Q: What is the starting design, and how does it sit?

A: It is a nanobody against a Chryseobacterium type II toxin-antitoxin system toxin of the RelE/ParE family.

Target: MQERQAVVISEDVLDYLAELSYVLFKNGYFDYFENALNYVDDIYNDIFRYIYIAKRIKVHAKHRDFGDFYFVIKTNRRTAWHIYFIEKDKIYYITKILNNHLETARFLNM

Starting binder: DVQLVESGGGLVQPGGSLRLSCAASESIGRFFSMAWYRQGPGEQRELVAVILIIGTTYYADSVKGRFTISRDNAKNMVYLLMSNLRPEDTAVYYCNRAGRNPWGQGTQVTVSS

The two are predicted to dock like this:
């Protein structure tokens, strides 16, 4: 039986996720709004699942403002989300989210 | 899996109000965006209102300003407050996890003089 640390998602990441489903639908990435909703819900829930089991990767020195580590959530063959976090006082803080297409992440304004 | 039971439908006069309830079981997963749909006679099921995991809401144009979706996570409940009802709001109303199976039986709303 394993005690799990609390996970706190930053307000900036929550705001990004709140807009993401609408932006994905409006920009034509999904034909139906509910498909965009389900996509983002899966990312949200996967953060809480994967932070305990995924390979954590040290953030490159030039990007340390994103966080100390990140892990990856793959949503299809070509798209992976990088979930940045810090660990302090037995709490994981989710600090930034970007996908693996840097221009796409900049477009989504993270 | 999540089971969904809609209630609160009934017969109401035009201009009236009605509050629909949706009891959701908590069997697996963490959280879901929830939606209300409706299906009128001979029509396709249409999305009416959405509430995201973090509380942001979206509405179909036909119900904006008249309907309010809300949720109570402690009770596993989702609500749809409908006001200023019109005959064209007559439908079976379903709550659902944004289009995922399974669907409940729905609750009938009839707006008639």
């Amino acid at each position: 039986m394993q005690e799990r640390q609390a996970v706190v998602i930053s307000e900036d990441v929550l705001d990004y996720l709140a807009e993401l489903s609408y932006v994905l639908f409006k920009n034509g990435y999904f034909d139906y709004f509910e498909n965009a909703l389900n996509y983002v819900d899966d990312i949200y829930n996967d953060i809480f699942r994967y932070i305990y089991i995924a390979k954590r990767i040290k953030v490159h020195a030039k990007h340390r403002d994103f966080g100390d580590f990140y892990f990856v959530i793959k949503t299809n063959r070509r798209t992976a989300w990088h979930i940045y976090f810090i660990e302090k006082d037995k709490i994981y803080y989710i600090t930034k989210i970007l996908n693996n297409h840097l221009e796409t992440a900049r477009f989504l304004n993270m | 899996d999540v089971q969904l039971v809609e209630s609160g439908g009934g017969l109401v006069q035009p201009g009236g109000s009605l509050r629909l309830s949706c009891a959701a079981s908590e069997s697996i997963g963490r959280f879901f965006s929830m939606a209300w749909y409706r299906q009128g006679p001979g029509e396709q099921r249409e999305l009416v209102a959405v509430i995201l995991i973090i509380g942001t809401t979206y509405y179909a144009d036909s119900v904006k300003g008249r309907f309010t979706i809300s949720r109570d996570n402690a009770k596993n409940m989702v609500y749809l407050l409908m006001s200023n009802l019109r005959p064209e709001d007559t439908a079976v109303y379903y709550c659902n996890r944004a289009g995922r199976n399974p669907w409940g039986q729905g609750t009938q709303v009839t707006v008639s003089s």

All structures and binding effects here are computed, not measured in a laboratory. Numbering is sequential along each chain, not an antibody scheme.

The binder lies against target helices. Its CDR2 covers a largely hydrophobic patch including target L14, A18, Y22, F33 and L37, while CDR1 and CDR3 make polar contacts with target N38, D41, D42 and N45.

Q: Binder L52, in CDR2, packs against target A18 and L37. Which way does L52->F move binding?

A: Sharply downward, in the prediction. No reliable pose emerges, so perhaps the ring lacks room in these surroundings.

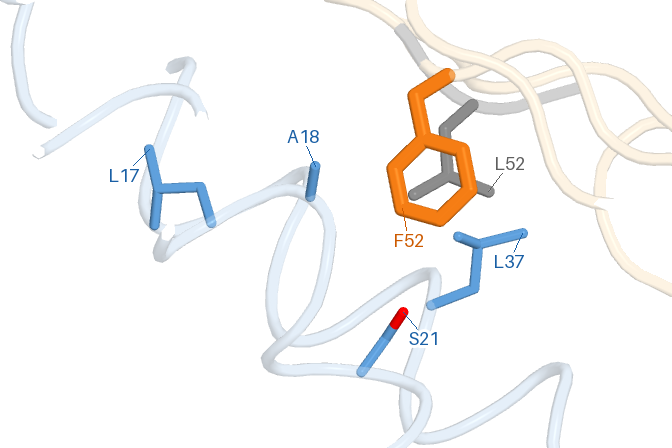
L52->F beside target L17, A18, S21 and L37, with the old side chain gray, the new one orange and target residues blue. Here and below, any dashes link polar atoms that lie close in one sampled model; the description keeps to bonds found in a majority of the models.

Q: In CDR1, the backbone of F31 hydrogen-bonds to target N45. Would F31->S bind any differently?

A: Yes, more strongly by prediction, so it becomes the baseline. Serine keeps that bond, and binder R30 gains a salt bridge to target D42. Losing the ring may let the loop settle differently.

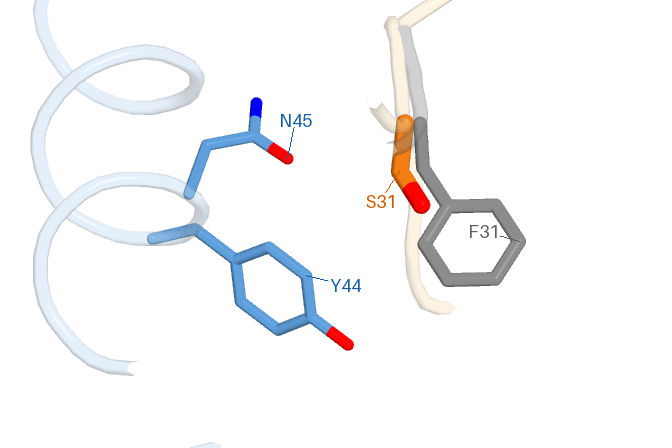
F31->S beside target Y44 and N45.

Q: With S31 in place, does L52->F, at the contact with target A18 and L37, damage binding?

A: It does; predicted binding suffers badly. Again there is no dependable pose, so S31 evidently does not accommodate the ring.

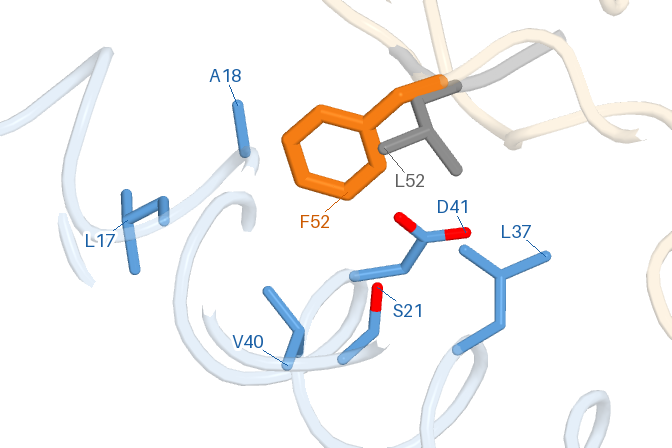
L52->F beside target L17, A18, S21, L37, V40 and D41.

Q: The next candidate pairs L52->F with F32->L in CDR1. L52 contacts target A18 and L37, while F32 only grazes target D41. Would you expect the pair to help?

A: Yes, it should help, and both substitutions join the baseline. L32 packs against target L17, V40 and Y44, and F52 adds target S21 to its contacts. Binder R30 gives up target D42 and N45 for Y44 and F48, S31 loses its hydrogen bond, and framework L47 reaches target F33. Since F52 fares badly alongside F32, the smaller leucine probably makes room for it.

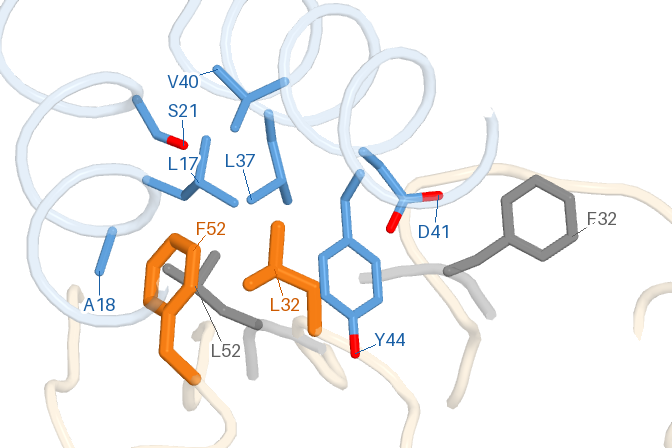
L52->F and F32->L beside target L17, A18, S21, L37, V40, D41 and Y44.

Q: R30 has a backbone hydrogen bond to target Y44 and rests on F48; CDR2's Y58 lies against target Y22 and F33. What is the estimate for R30->F with Y58->S?

A: They likely impair binding severely. F30 only brushes target Y44, and S58 hardly reaches F33. Both edges of the interface lose contact, and either loss could be responsible.

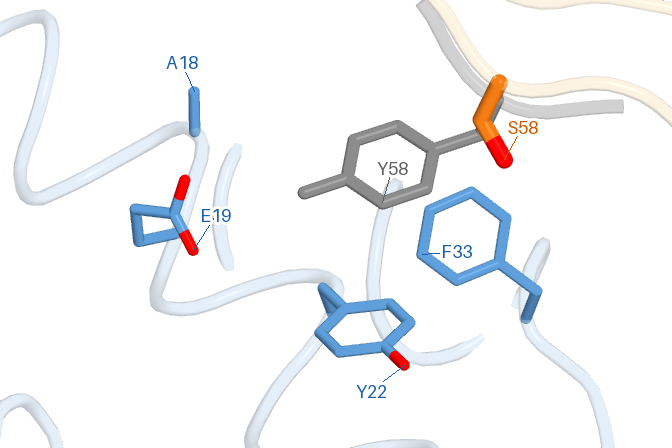
Y58->S beside target A18, E19, Y22 and F33.

Q: F52 contacts target A18, S21 and L37. A98, in CDR3, touches target D41 and bonds to N38 through its backbone. Which direction do F52->L and A98->G take?

A: Predicted binding deteriorates greatly. L52 retains only target A18, while G98 keeps the backbone bond but no longer packs on D41. CDR1 contacts shift, and binder L47 and V50 leave target F33. Two smaller side chains plausibly underfill the interface.

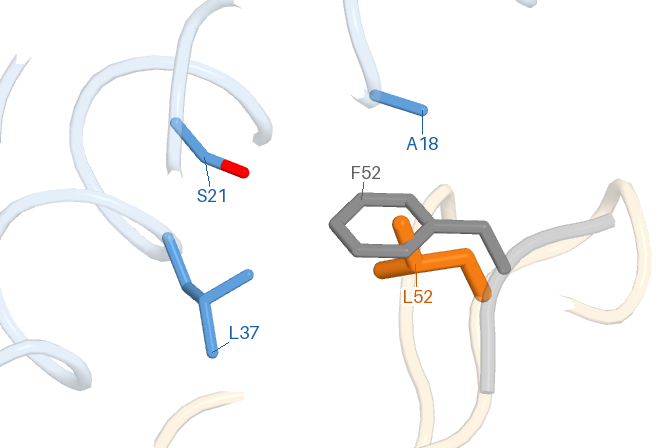
F52->L beside target A18, S21 and L37.

Q: M34, in CDR1, has no lasting target contact. Would M34->V make a difference?

A: Essentially none is predicted, and the baseline stays. Valine makes no steady contact either, which probably explains it, though binder I54 trades target D15 for E11.

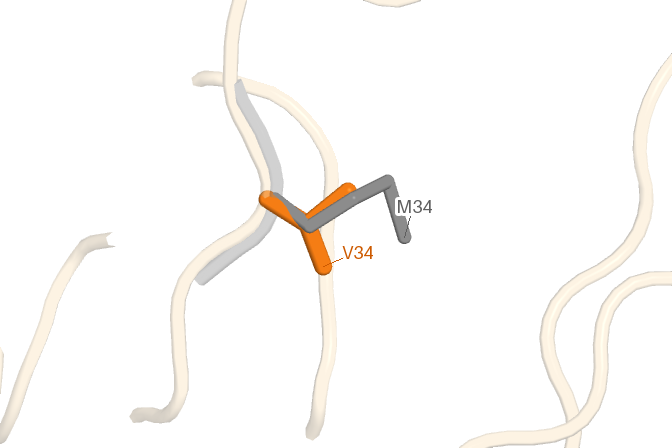
M34->V, with no target residue near enough to draw.

Q: V50, in CDR2, sits against target F33 and L37. Does V50->I harm binding?

A: It does; modelled binding weakens. Isoleucine touches the same residues, and binder I54 again trades target D15 for E11. The contacts don't explain the loss, though the extra carbon may crowd a snug spot.

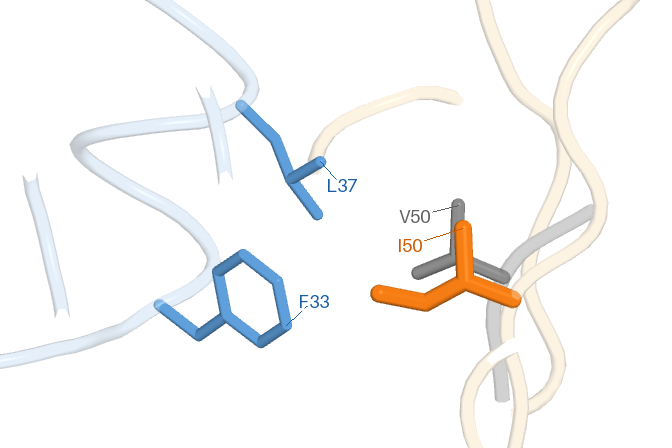
V50->I beside target F33 and L37.

Q: G99, in CDR3, makes no steady contact. Should G99->S help engagement?

A: Yes, it is expected to help, and it enters the baseline. S99 packs against target E34 and forms a backbone hydrogen bond to N38, while binder A98 swaps its own bond to N38 for packing. Serine may both add contact and steady a flexible loop.

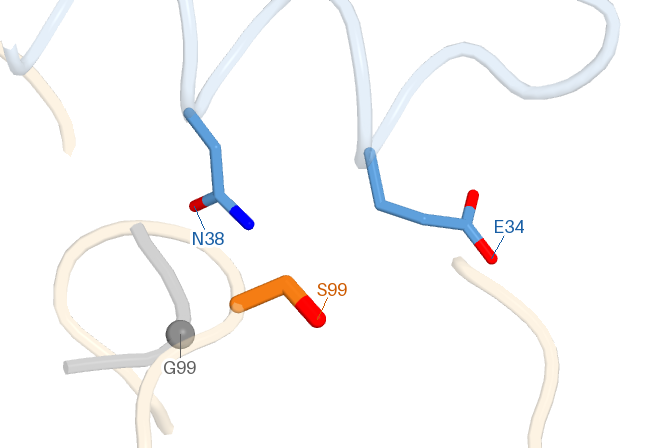
G99->S beside target E34 and N38.

Q: What is the estimate for F52->L alone, where the ring meets target A18, S21 and L37?

A: It likely impairs binding greatly. Leucine holds only target A18, and despite some new packing elsewhere, binder R30 loses its bond to target Y44 and I53 leaves L14. This isolates position 52: with L32 present, the ring seems to fill space that leucine cannot.

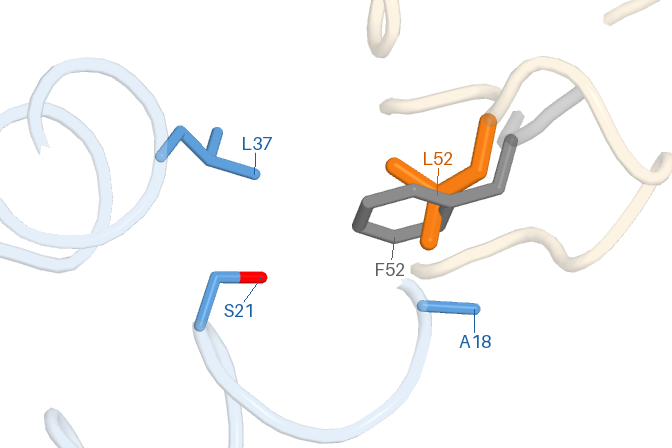
F52->L beside target A18, S21 and L37.

Q: I53, in CDR2, contacts target L14. Which way does I53->V shift binding?

A: Neither way appreciably, in the prediction, so I53 stays. Valine still reaches target L14, suggesting that the extra carbon contributes little.

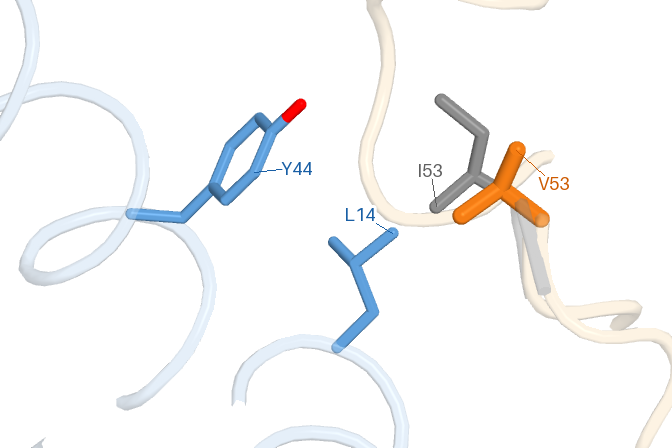
I53->V beside target L14 and Y44.

Q: V50 now packs only on target L37. Would V50->M bind differently from the baseline?

A: Yes, much more weakly, as modelled. Methionine adds target F33, but binder F52 loses target S21 and S99 loses its bond to N38. Together with the isoleucine result, this suggests that larger side chains here disturb the fit.

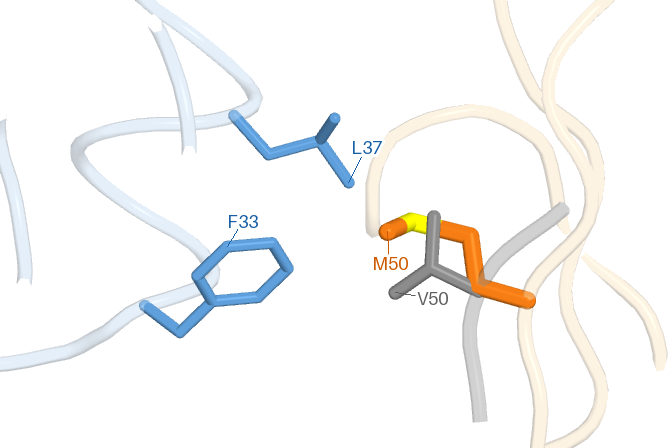
V50->M beside target F33 and L37.

Q: M34 still has no steady target contact. With S99 present, does M34->V do any damage?

A: It doesn't; predicted binding is stable, and M34 remains. Valine also stays out of contact, consistent with a position outside the interface.

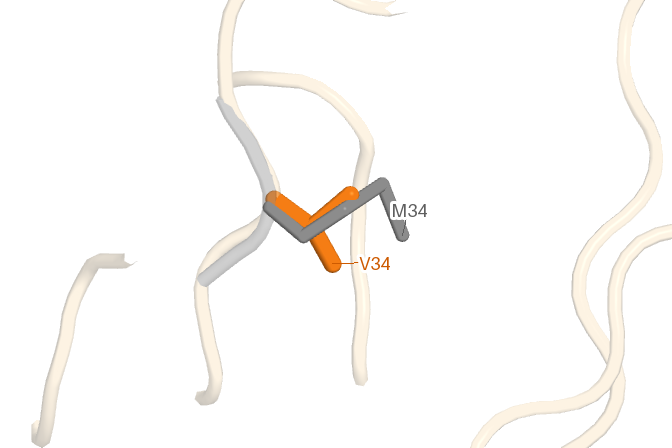
M34->V, with no target residue within drawing range.

Q: R30 packs on target Y44 and F48, with a backbone bond to Y44, and L32 meets target L17, V40 and Y44. Would you expect R30->L with L32->R to help?

A: No, they should hinder engagement severely. No trustworthy pose results. Putting a long, charged arginine into a hydrophobic pocket is a plausible cause, but the two substitutions are not separated.

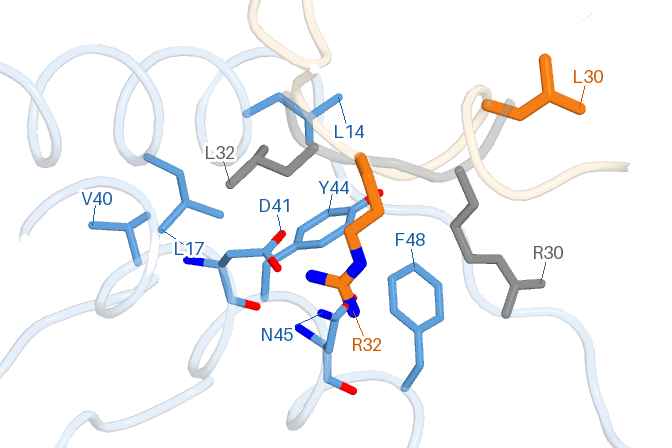
L32->R and R30->L laid onto the baseline's pose, beside target L14, L17, V40, D41, Y44, N45 and F48.

Q: I54, in CDR2, rests on target E11 and L14. Does I54->F improve, impair or maintain binding?

A: It likely impairs it. The ring adds target D15, and some contacts appear elsewhere, but binder L32, Y58 and A98 lose target V40, Y22 and L37 respectively. Its bulk may nudge the binder off its hydrophobic footing.

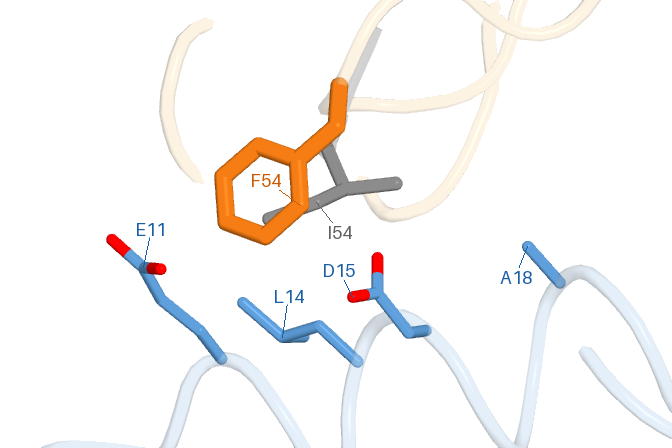
I54->F beside target E11, L14, D15 and A18.

Q: I54 contacts target E11 and L14, and A98 contacts target L37, N38 and D41. What direction do I54->A and A98->S give?

A: Downward; predicted binding deteriorates. Both new residues only skim the target. Binder S99 gains a hydrogen bond to target N38, but R100 loses its bond to that residue's backbone and its salt bridge to D41. Thinner packing at either position could be the cause.

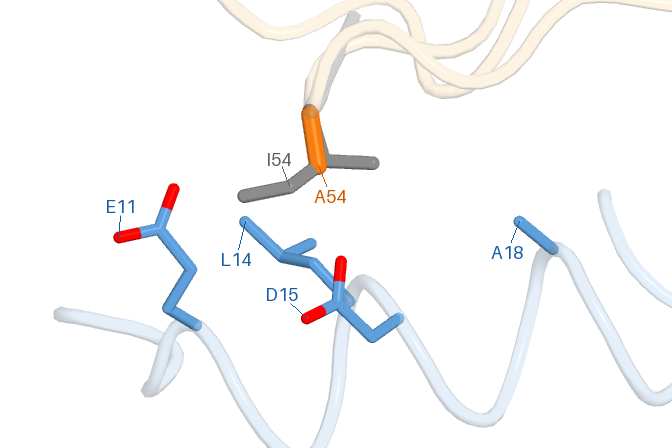
I54->A beside target E11, L14, D15 and A18.

Q: Which design is best overall?

A: The one carrying F31->S, F32->L, L52->F and G99->S. It has a confidently modelled interface and is predicted to bind far better than the start.

Final binder: DVQLVESGGGLVQPGGSLRLSCAASESIGRSLSMAWYRQGPGEQRELVAVIFIIGTTYYADSVKGRFTISRDNAKNMVYLLMSNLRPEDTAVYYCNRASRNPWGQGTQVTVSS

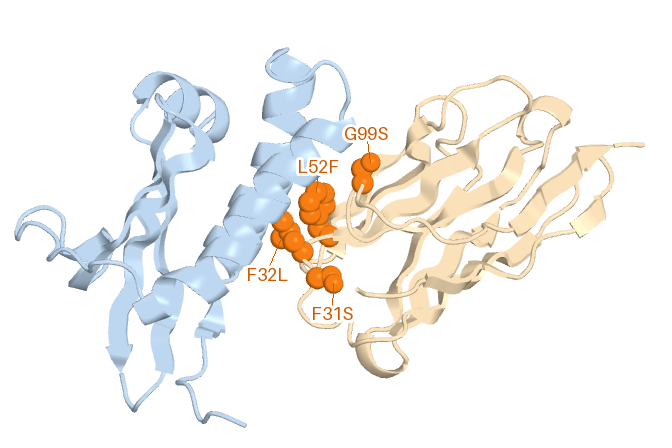
The final complex, with the target pale blue, the binder pale orange and side chains that differ from the start as orange spheres.

Q: What does this target want from a binder?

A: The predictions favor a closely fitted hydrophobic core: leucine at binder 32 against target L17, V40 and Y44, paired with phenylalanine at 52 against target A18, S21 and L37. Around it they favor small valine at 50, isoleucine or valine at 53, and medium-sized isoleucine at 54.

Serine is preferred to phenylalanine at 31 and to glycine at 99, where it meets target E34 and N38. Binder R100 complements the acidic target D41 and D42, though it is never varied. R30, Y58 and A98 also look worth keeping, but their replacements appear only in pairs. Position 34 tolerates methionine or valine.

The predictions argue against phenylalanine at both 32 and 52, leucine at both, extra bulk at 50 or 54 and, less certainly, a charge at 32.